A glutamine on a target helix is the busiest residue of this site, touched by several binder side chains at once. The target is a DUF4371 domain-containing protein from Populus, and the sequence shown may be one domain of it. The binder is an antibody Fv, with chains VH and VL. Every structure and binding effect described here is computed, not measured, and whether any of these designs really binds is unknown.

Target sequence: MEDQMFQILRLSYDCLDDSGQQCFVYCALFDERHKIVKGVLIESFIKEGIIKEMSRQATLDNGHSILDRLENVCLLERIDGGSVVKMHDLLRDMVIQILDEYSLVTSIFINTIMHNFLNRLS

Starting design: VH: EVQLLESGPGLVKPSQTLSLTCTVSGGSVRNFFYLWSWIRQHPGKGLEWIGYIDAQEITVYNPSLKSRVAMSVDTSKNQFSLTLSSVTAADTAVYYCARYNILKPSSVIWGQGTLVTVSS VL: DIQMTQSPSSLSASVGDRVTIACRASQSIRNFLNWYQQKPGKAPKLLIYAASNLQSGVPSRFSGSGSGTDFTLTISSVRPEDFATYFCQQLYSPTWTFGQGTKVDIK

Predicted complex (target, then binder):
């Protein structure tokens, strides 16, 4: 049961373009118990160069479009009327697997990047 | 679509500092998931990895070159750079910049390379 | 530091031959290995990533196998355009290393 669910969710991830995949993995950096305001998340995507800067409105629309795709394929959960998103624990486990399988870096390097990034967000 | 282009002097005198810049078009050096690398190749020899830098300027260098190497990122120009101090004829090589995506190994992108000759 | 050793350093082959190139790591690198092809005056071109995955646009006559310490690149039936130098690269350690290269020449 869990293996079949994991395979379905993994397929949804694999079908995303680079921006969608990067945005999804980036969301795993937030505490699993935190609900994330979409506006804050989109500003983080812009700051970290994950989405391309265009006009202010076009950039926000693109960020929301990416989040809508992630929600529509069940890689994020829509909360509070759609202004907030959350990532389920199973999906965080999938992100850890992705980082271990397809990353070009060792677990030590990933931990260093993620720790430095998380310290800047707090 | 994403392209990397190396630039810098083709001739450097011994004991001077070699400086190279890689200009990125069609993508951003700020992207959290990319590693920006320099690799060199002596004429008729193999590839030698020099180092990489991320958008937060965390660096890893080849231990054999670490004492002479520095790398940096300039987000305003969308560039990353290499300096190699105290050069000798042994540093004559073609220098490549490259982009690695830590989530997608298949997306390695190389620049065209630039020859740097160290000679009096 | 993880050393990558390729064998042979060079080989001669005729068109249609099966060519096999080995790459050995000084310690386990799991499957964090890339294979590159390089022609004179050109940047390296990625052929195989994660030891066995064929890069998009690379002919199916190329294949990669192995994990841990021992890896193989195979060209099932070599073509004139395959005469080049081939490099492996480990990406397991934070300090990346290349093999010394294998030159494949026409016989």
């Amino acid at each position: 049961m869990e293996d079949q669910m994991f395979q379905i969710l993994r397929l949804s991830y694999d079908c995303l373009d680079d921006s969608g995949q990067q945005c999804f993995v980036y969301c795993a950096l937030f505490d699993e118990r935190h609900k994330i305001v979409k506006g804050v998340l989109i500003e983080s995507f812009i700051k970290e160069g994950i989405i391309k800067e265009m006009s202010r409105q076009a950039t926000l629309d693109n960020g929301h479009s990416i989040l809508d795709r992630l929600e529509n394929v069940c890689l994020l959960e829509r909360i509070d009327g759609g202004s907030v998103v959350k990532m389920h624990d199973l999906l965080r486990d999938m992100v850890i697997q992705i980082l271990d399988e397809y990353s070009l870096v060792t677990s030590i390097f990933i931990n260093t990047i993620m720790h430095n990034f998380l310290n800047r967000l707090s | 679509e994403v392209q990397l282009l190396e630039s810098g002097p083709g001739l450097v005198k011994p004991s001077q500092t070699l400086s190279l810049t890689c200009t990125v078009s069609g993508g951003s050096v700020r992207n959290f998931f990319y590693l920006w690398s320099w690799i060199r190749q002596h004429p008729g020899k193999g590839l030698e990895w020099i180092g990489y830098i991320d958008a937060q300027e965390i660096t890893v260098y080849n231990p054999s070159l670490k004492s002479r190497v520095a790398m940096s990122v300039d987000t305003s120009k969308n560039q990353f750079s290499l300096t190699l101090s105290s050069v000798t004829a042994a540093d004559t090589a073609v220098y490549y910049c490259a982009r690695y995506n830590i989530l997608k190994p298949s997306s390695v992108i190389w620049g065209q390379g630039t020859l740097v000759t160290v000679s009096s | 530091d993880i050393q990558m050793t390729q064998s042979p350093s060079s080989l001669s082959a005729s068109v249609g031959d099966r060519v096999t190139i080995a790459c050995r790591a000084s310690q386990s690198i799991r499957n964090f290995l890339n294979w590159y092809q390089q022609k004179p005056g050109k940047a390296p071109k990625l052929l195989i990533y994660a030891a066995s995955n064929l890069q998009s646009g690379v002919p199916s006559r190329f294949s990669g196998s192995g994990s841990g310490t021992d890896f193989t690149l195979t060209i099932s039936s070599v073509r004139p355009e395959d005469f080049a130098t081939y490099f492996c690269q480990q990406l397991y350690s934070p300090t990346w290393t290349f093999g010394q290269g294998t030159k494949v020449d026409i016989k």

Residues are numbered sequentially along each chain, not by an antibody scheme.

The glutamine is target Gln22. In the starting model VH Asn31, VH Phe33 and VH Leu103 all reach it. Around it the site mixes greasy and charged ground: target Val25, Tyr26, Ile50, Leu104 and Phe109 offer hydrophobic surface, while target Asp18, Glu53 and Asp100 offer negative charge. VH Lys104 pairs with Asp18, VH Arg30 with Glu53, and VL Arg30 with Asp100. Each mutant below is compared with the incumbent, the best design so far.

### Mutant 1: VH Phe33

The VH phenylalanine 33 to leucine variant is predicted to bind the target far worse, and the starting design stays the incumbent. Phe33 sits in CDR-H1, where its ring packs against target Gln22, Val25, Tyr26 and Ile50. With leucine, the model no longer settles on a trustworthy pose, so there are no new contacts to read. Leucine is also hydrophobic, so greasiness alone does not seem to be enough; the likely loss is the size and flat aromatic face of the ring.

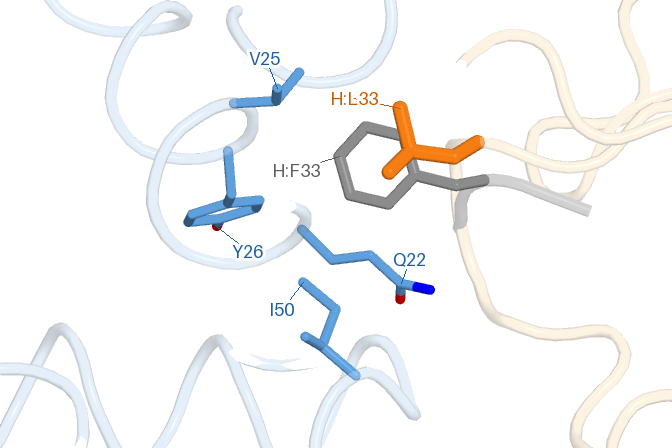
VH phenylalanine 33 to leucine, beside target Gln22, Val25, Tyr26 and Ile50. Each close-up shows one of several predicted models, with close polar atoms joined by dashes; only those that persist from model to model count as bonds in the text.

### Mutant 2: VH Arg30 and VL Arg30

In this model, VH arginine 30 to lysine with VL arginine 30 to asparagine appears to leave the binder about as good at binding the target, and the incumbent stays. In CDR-H1, the new VH Lys30 keeps the salt bridge to target Glu53 and also packs on Gly49. In CDR-L1, VL Arg30 bonds to target Asp100 through both a salt bridge and a hydrogen bond to its backbone, and VL Asn30 holds no steady contact. The VH swap preserves positive charge opposite an acid, which may help offset the VL loss, but the pair cannot be separated.

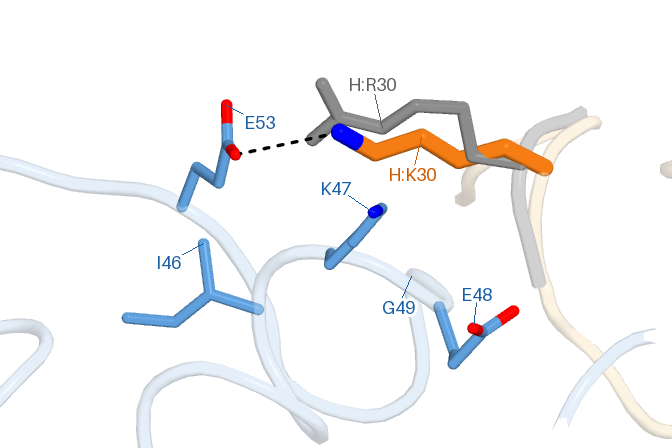
VH arginine 30 to lysine, beside target Ile46, Lys47, Glu48, Gly49 and Glu53.

### Mutant 3: VH Asn31, VH Lys104 and VL Phe32

I'd call VH asparagine 31 to lysine, VH lysine 104 to tyrosine and VL phenylalanine 32 to isoleucine a clear loser for binding the target, by a large predicted margin. The incumbent stays. Before the change, VH Asn31 in CDR-H1 hydrogen-bonds to target Gln22 and to the backbone of Gly49, and VH Lys104 in CDR-H3 forms a salt bridge with target Asp18. VL Phe32, in CDR-L1, only grazes target Asp100, Glu101, Ser103 and Val105. Afterwards the model offers no reliable placement. Tyrosine cannot replace lysine's positive charge opposite Asp18, which may contribute, but no single mutation can be blamed.

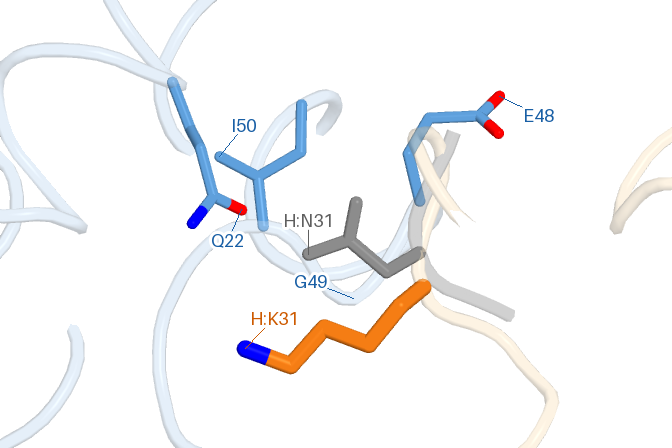
VH asparagine 31 to lysine, beside target Gln22, Glu48, Gly49 and Ile50.

### Mutant 4: VH Arg30, VH Asp54 and VL Leu91

The variant with VH arginine 30 to serine, VH aspartate 54 to leucine and VL leucine 91 to isoleucine is predicted to bind the target about as well, so the incumbent stays. VH Ser30 gives up the salt bridge to target Glu53 and only brushes Glu48 and Gly49. In CDR-H2, VH Asp54 has no steady contact, while Leu54 lightly meets target Phe109. In CDR-L3, VL Ile91 packs on target Leu104 just as leucine does. Nearby, VH Ile58 gains packing on target Thr112. Small hydrophobic gains may balance the lost charge pair, though the set does not show which mutation does what.

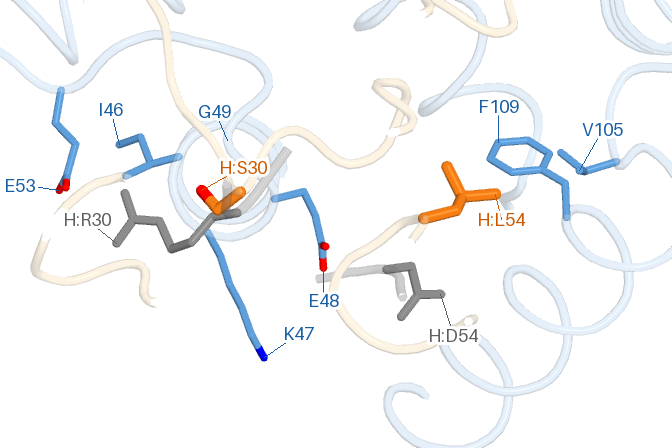
VH arginine 30 to serine and VH aspartate 54 to leucine, beside target Ile46, Lys47, Glu48, Gly49, Glu53, Val105 and Phe109.

### Mutant 5: VL Pro94

In this model, VL proline 94 to asparagine appears to leave the binder better at binding the target, and this mutant becomes the incumbent. Pro94 lies in CDR-L3 and packs on target Thr106. Asn94 gives up that packing for light touches on target Leu104 and Ile108, while VH Tyr52, in CDR-H2, now packs on target Val105. The mutation is made alone, so the predicted gain belongs to it, but these modest contact changes do not really explain it.

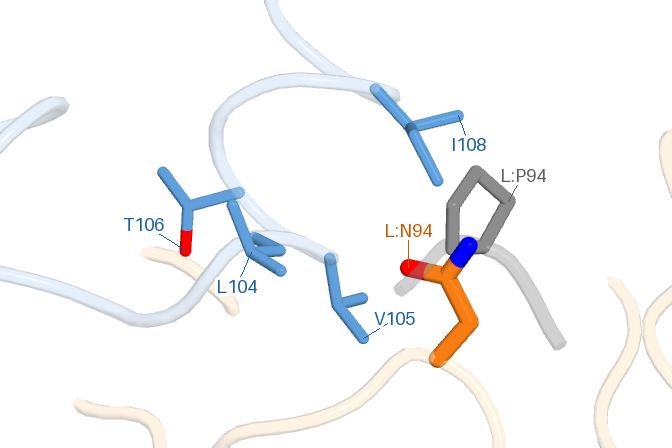
VL proline 94 to asparagine, beside target Leu104, Val105, Thr106 and Ile108.

### Mutant 6: VH Phe33, VH Leu35 and VH Tyr52

I'd call VH phenylalanine 33 to tyrosine, VH leucine 35 to valine and VH tyrosine 52 to glutamate a loser for binding the target, as predicted, and the incumbent stays. VH Tyr33 keeps an aromatic ring against target Gln22, Val25 and Ile50, reaches Phe109, and hydrogen-bonds to the backbone of Gln22 and Tyr26. VH Val35, also in CDR-H1, loses leucine's packing on target Val105. VH Glu52 packs on target Ile108 where Tyr52 packed on Val105. VH Asp54 gains a hydrogen bond to target Thr112, but VH Tyr34 loses its packing on Gln22. A charged glutamate among hydrophobic residues is a plausible cost, though the three mutations are not separated.

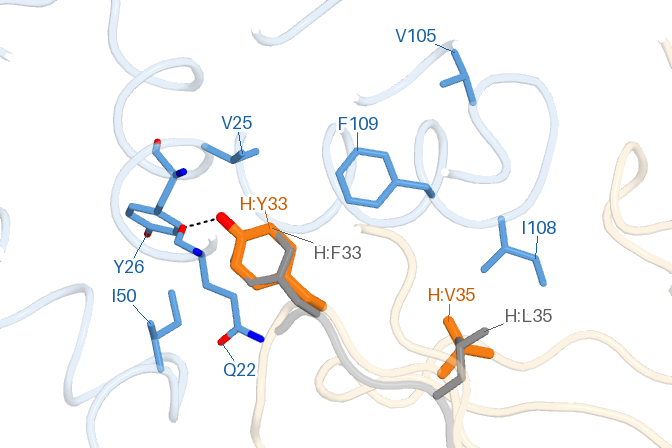
VH phenylalanine 33 to tyrosine and VH leucine 35 to valine, beside target Gln22, Val25, Tyr26, Ile50, Val105, Ile108 and Phe109.

### Mutant 7: VH Arg30 and VH Ile58

The VH arginine 30 to serine, VH isoleucine 58 to proline variant is predicted to bind the target about as well, and the incumbent stays. In the incumbent, VH Arg30 bridges to target Glu53 and hydrogen-bonds to the backbone of Ile46; Ser30 keeps only faint contact with Glu48 and Gly49. VH residue 58, in CDR-H2, has no steady contact before or after. VH Tyr52 also loses its packing on target Val105. The salt bridge at the site's edge may therefore be worth little overall, perhaps because freeing a charged side chain from water offsets what the pairing gains.

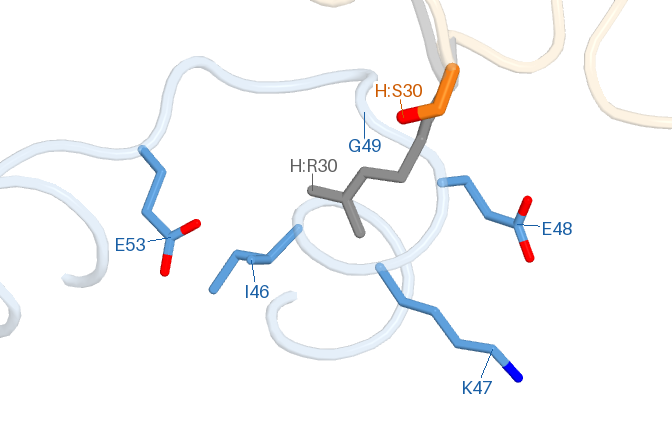
VH arginine 30 to serine, beside target Ile46, Lys47, Glu48, Gly49 and Glu53.

### Mutant 8: VH Tyr34, VH Lys104 and VL Phe32

In this model, VH tyrosine 34 to histidine, VH lysine 104 to glutamine and VL phenylalanine 32 to serine appear to leave the binder worse at binding the target. The incumbent stays. VH Tyr34 hydrogen-bonds to and packs on target Gln22, whereas His34 barely reaches it. VH Gln104 replaces the salt bridge to target Asp18 with hydrogen bonds to Asp18 and Gln21. VL Phe32 packs on target Glu101, while Ser32 just skims Ser103, Leu104 and Thr106. VH Tyr52 again loses Val105. Neutral glutamine may be a weaker partner for an acid than lysine, but the blame stays shared.

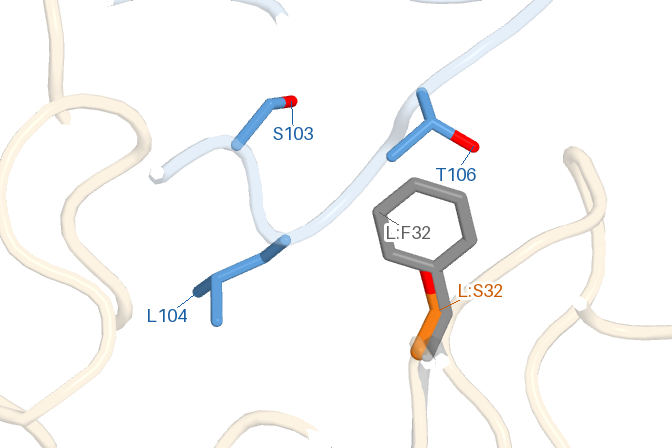
VL phenylalanine 32 to serine, beside target Ser103, Leu104 and Thr106, with the old binder laid onto the new pose.

### Mutant 9: VL Arg30

I'd call VL arginine 30 to tyrosine a loser for binding the target, on the model's prediction, and the incumbent stays. Arg30 touches target Asp100 only lightly in the incumbent, and Tyr30 finds no steady contact at all. VH Tyr52 also loses its packing on target Val105. Lost charge alone is a doubtful explanation, since asparagine at this position came through evenly alongside a VH change. Tyrosine's bulk may add a cost of its own.

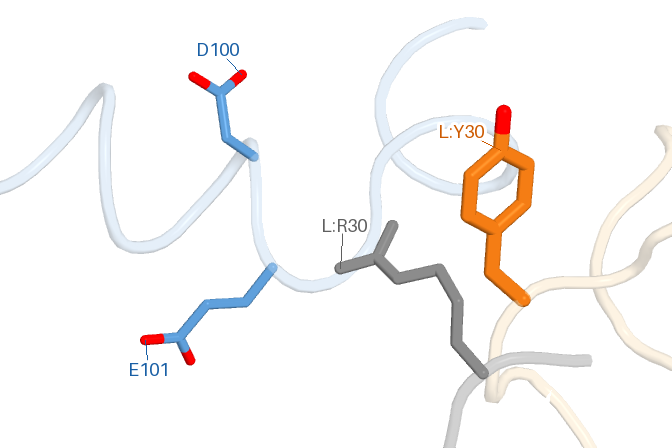
VL arginine 30 to tyrosine, beside target Asp100 and Glu101.

### Mutant 10: VH Asp54 and VL Phe32

The variant with VH aspartate 54 to isoleucine and VL phenylalanine 32 to threonine is predicted to bind the target better, and it becomes the incumbent. VH Asp54 grazes target Phe109, and Ile54 grazes Ile108 instead. VL Phe32 packs on target Glu101, while Thr32 makes only slight contact with Ser103. Elsewhere VH Ser28 packs on target Gly49 and VH Asn31 on Ile50, while VH Phe32 loses a backbone-to-backbone hydrogen bond with Glu48. Replacing a charged side chain with a greasy one near hydrophobic residues is a reasonable source of gain, but the two mutations share the credit.

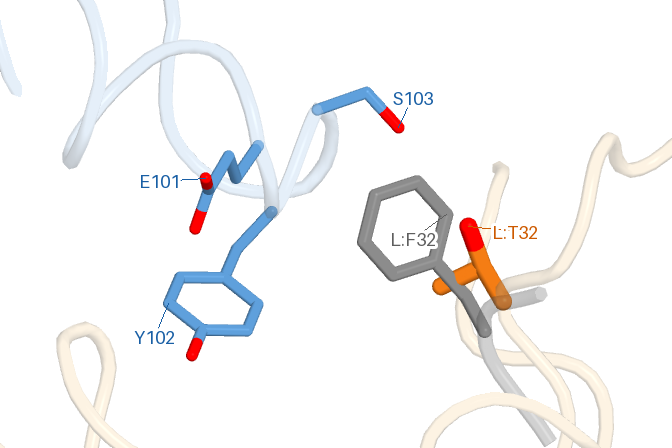
VL phenylalanine 32 to threonine, beside target Glu101, Tyr102 and Ser103.

### Mutant 11: VH Phe33

In this model, VH phenylalanine 33 to asparagine appears to leave the binder far worse at binding the target, and the incumbent stays. Phe33 now packs on target Phe109 as well as Gln22, Val25, Tyr26 and Ile50. With asparagine the model cannot place the binder dependably. A small polar side chain probably cannot fill the space of a ring or suit its hydrophobic neighbors.

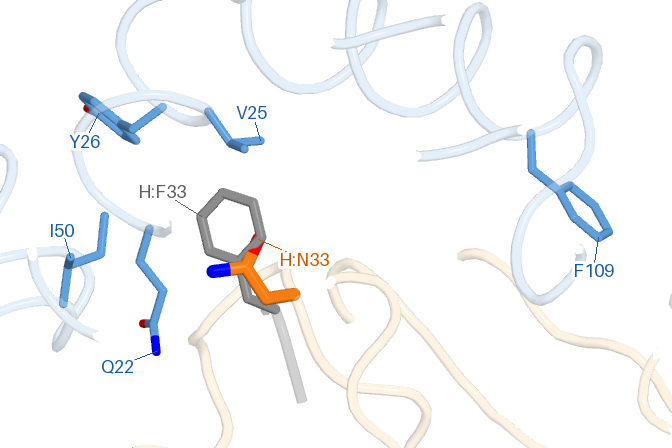
VH phenylalanine 33 to asparagine, beside target Gln22, Val25, Tyr26, Ile50 and Phe109.

### Mutant 12: VL Leu91

I'd call VL leucine 91 to proline neutral for binding the target, as predicted, and the incumbent stays. Leu91 only skims target Leu104 in the incumbent. Pro91 forms a hydrogen bond to target Ser103 through its own backbone. Against that, VH Ile58 loses packing on target Thr112, and VH Ile102, in CDR-H3, loses packing on Val105. The gain and losses may roughly cancel.

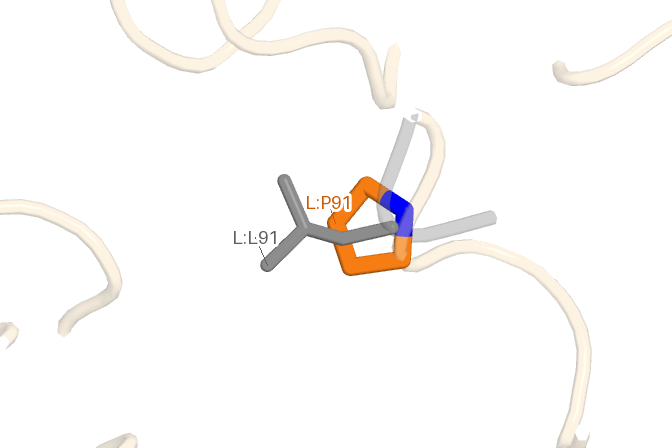
VL leucine 91 to proline, with no target residue close enough to be drawn.

### Mutant 13: VH Phe33, VH Ile102 and VL Leu91

The variant with VH phenylalanine 33 to glutamine, VH isoleucine 102 to methionine and VL leucine 91 to phenylalanine is predicted to bind the target far worse, and the incumbent stays. VH Phe33 has its broad hydrophobic packing, VH Ile102 packs on target Val105 and Phe109, and VL Leu91 touches Leu104 lightly. None of the replacements has a pose that can be relied on. Losing the ring at VH 33 is the likeliest cause, given the leucine and asparagine mutants, but this set does not isolate it.

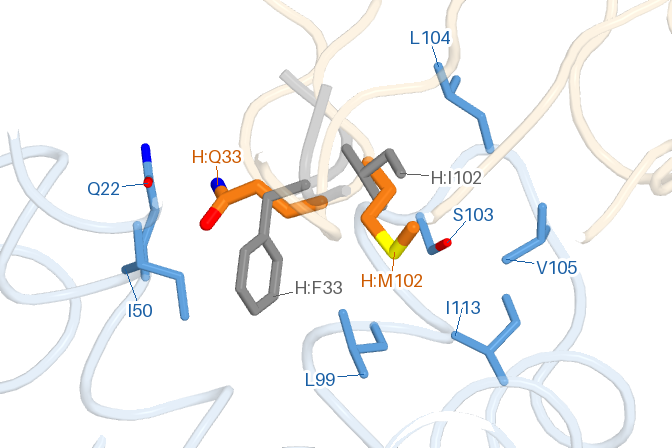
VH phenylalanine 33 to glutamine and VH isoleucine 102 to methionine, beside target Gln22, Ile50, Leu99, Ser103, Leu104, Val105 and Ile113.

### Mutant 14: VH Tyr34, VH Leu35 and VH Asn101

In this model, VH tyrosine 34 to serine, VH leucine 35 to isoleucine and VH asparagine 101 to glutamine appear to leave the binder better at binding the target, and this mutant becomes the incumbent. VH Ser34 drops tyrosine's hydrogen bond and packing on target Gln22. VH Ile35 packs on target Val105 where leucine packed on Leu104. VH Gln101, in CDR-H3, lightly touches Gln22 and Leu104 instead of Asp18 and Gln22. VH Phe32 regains its backbone hydrogen bond with Glu48 and packs on Ile50, and VH Tyr52 packs on Ile108, while VH Ser28 and Asn31 lose packing on Gly49 and Asn31 loses Ile50. The added hydrophobic packing may outweigh the lost tyrosine contacts, but no one mutation earns the credit.

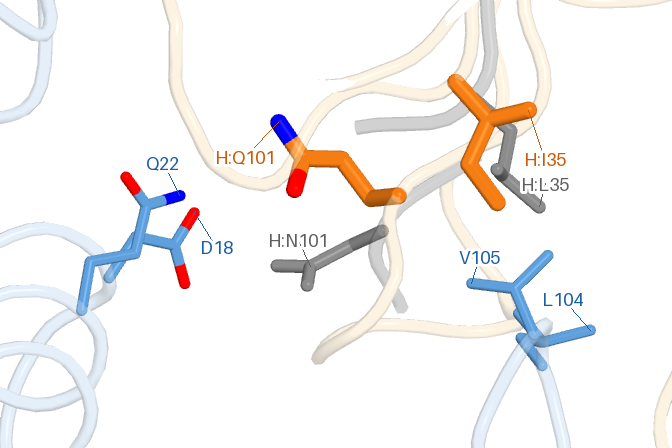
VH leucine 35 to isoleucine and VH asparagine 101 to glutamine, beside target Asp18, Gln22, Leu104 and Val105.

### Mutant 15: VL Leu91 and VL Asn94

I'd call VL leucine 91 to valine with VL asparagine 94 to aspartate neutral for binding the target, as predicted, and the incumbent stays. VL Val91 packs on target Leu104 as leucine does. VL Asp94 still packs on target Ile108 but loses asparagine's hydrogen bond to Ser107. The retained hydrophobic contacts may explain why so little changes.

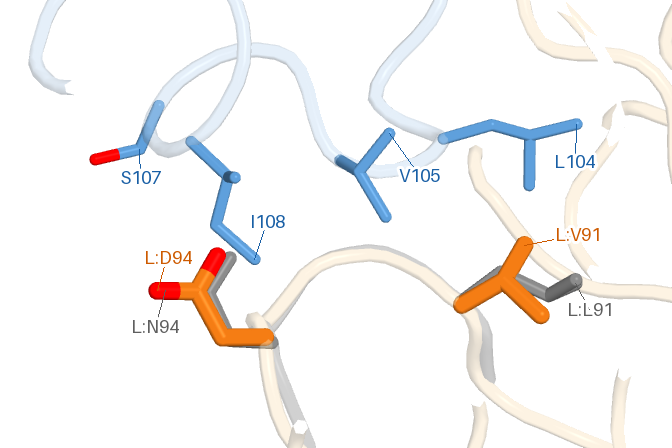
VL leucine 91 to valine and VL asparagine 94 to aspartate, beside target Leu104, Val105, Ser107 and Ile108.

### The final design

The overall best is mutant 14, predicted to bind far better than the starting design. It carries VL proline 94 to asparagine, VH aspartate 54 to isoleucine, VL phenylalanine 32 to threonine, VH tyrosine 34 to serine, VH leucine 35 to isoleucine and VH asparagine 101 to glutamine.

Final design: VH: EVQLLESGPGLVKPSQTLSLTCTVSGGSVRNFFSIWSWIRQHPGKGLEWIGYIIAQEITVYNPSLKSRVAMSVDTSKNQFSLTLSSVTAADTAVYYCARYQILKPSSVIWGQGTLVTVSS VL: DIQMTQSPSSLSASVGDRVTIACRASQSIRNTLNWYQQKPGKAPKLLIYAASNLQSGVPSRFSGSGSGTDFTLTISSVRPEDFATYFCQQLYSNTWTFGQGTKVDIK

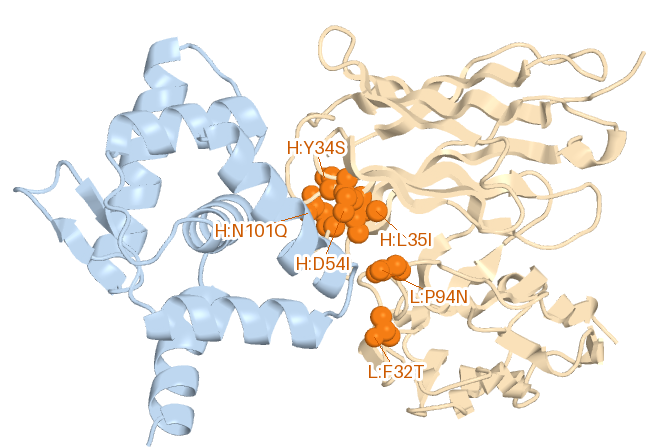
The whole final complex, with the target in pale blue, the binder in pale orange and the side chains that differ from the start as orange spheres.

### What this target wants from a binder

The predictions favor, above all, a phenylalanine at VH 33, set among target Gln22, Val25, Tyr26, Ile50 and Phe109. Leucine and asparagine each fail badly there alone, glutamine fails in a group, and even tyrosine appears only in a losing group.

Around it, they favor hydrophobic side chains facing target Val105, Ile108, Phe109 and Ile113: isoleucine at VH 35, 54 and 102, and tyrosine at VH 52. Support for each is indirect, because these positions changed only alongside others. Glutamate at VH 52 is best avoided, with the same doubt.

Lysine at VH 104 suits target Asp18; both replacements sit in losing groups. Asparagine at VH 31 is worth keeping for its hydrogen bonds to Gln22 and the Gly49 backbone, though lysine there was tested only in company. VH 30 is forgiving: lysine and serine both hold even within their groups, despite serine losing the salt bridge to Glu53.

On VL, asparagine at 94 has the clearest support, and aspartate seems tolerable. Position 91 accepts isoleucine, valine or proline. Arginine at 30 is safer than tyrosine, and threonine at 32 sits in a winning pair. The broad lesson is to protect the aromatic anchor first, match charge to Asp18, and keep charge away from the greasy patch.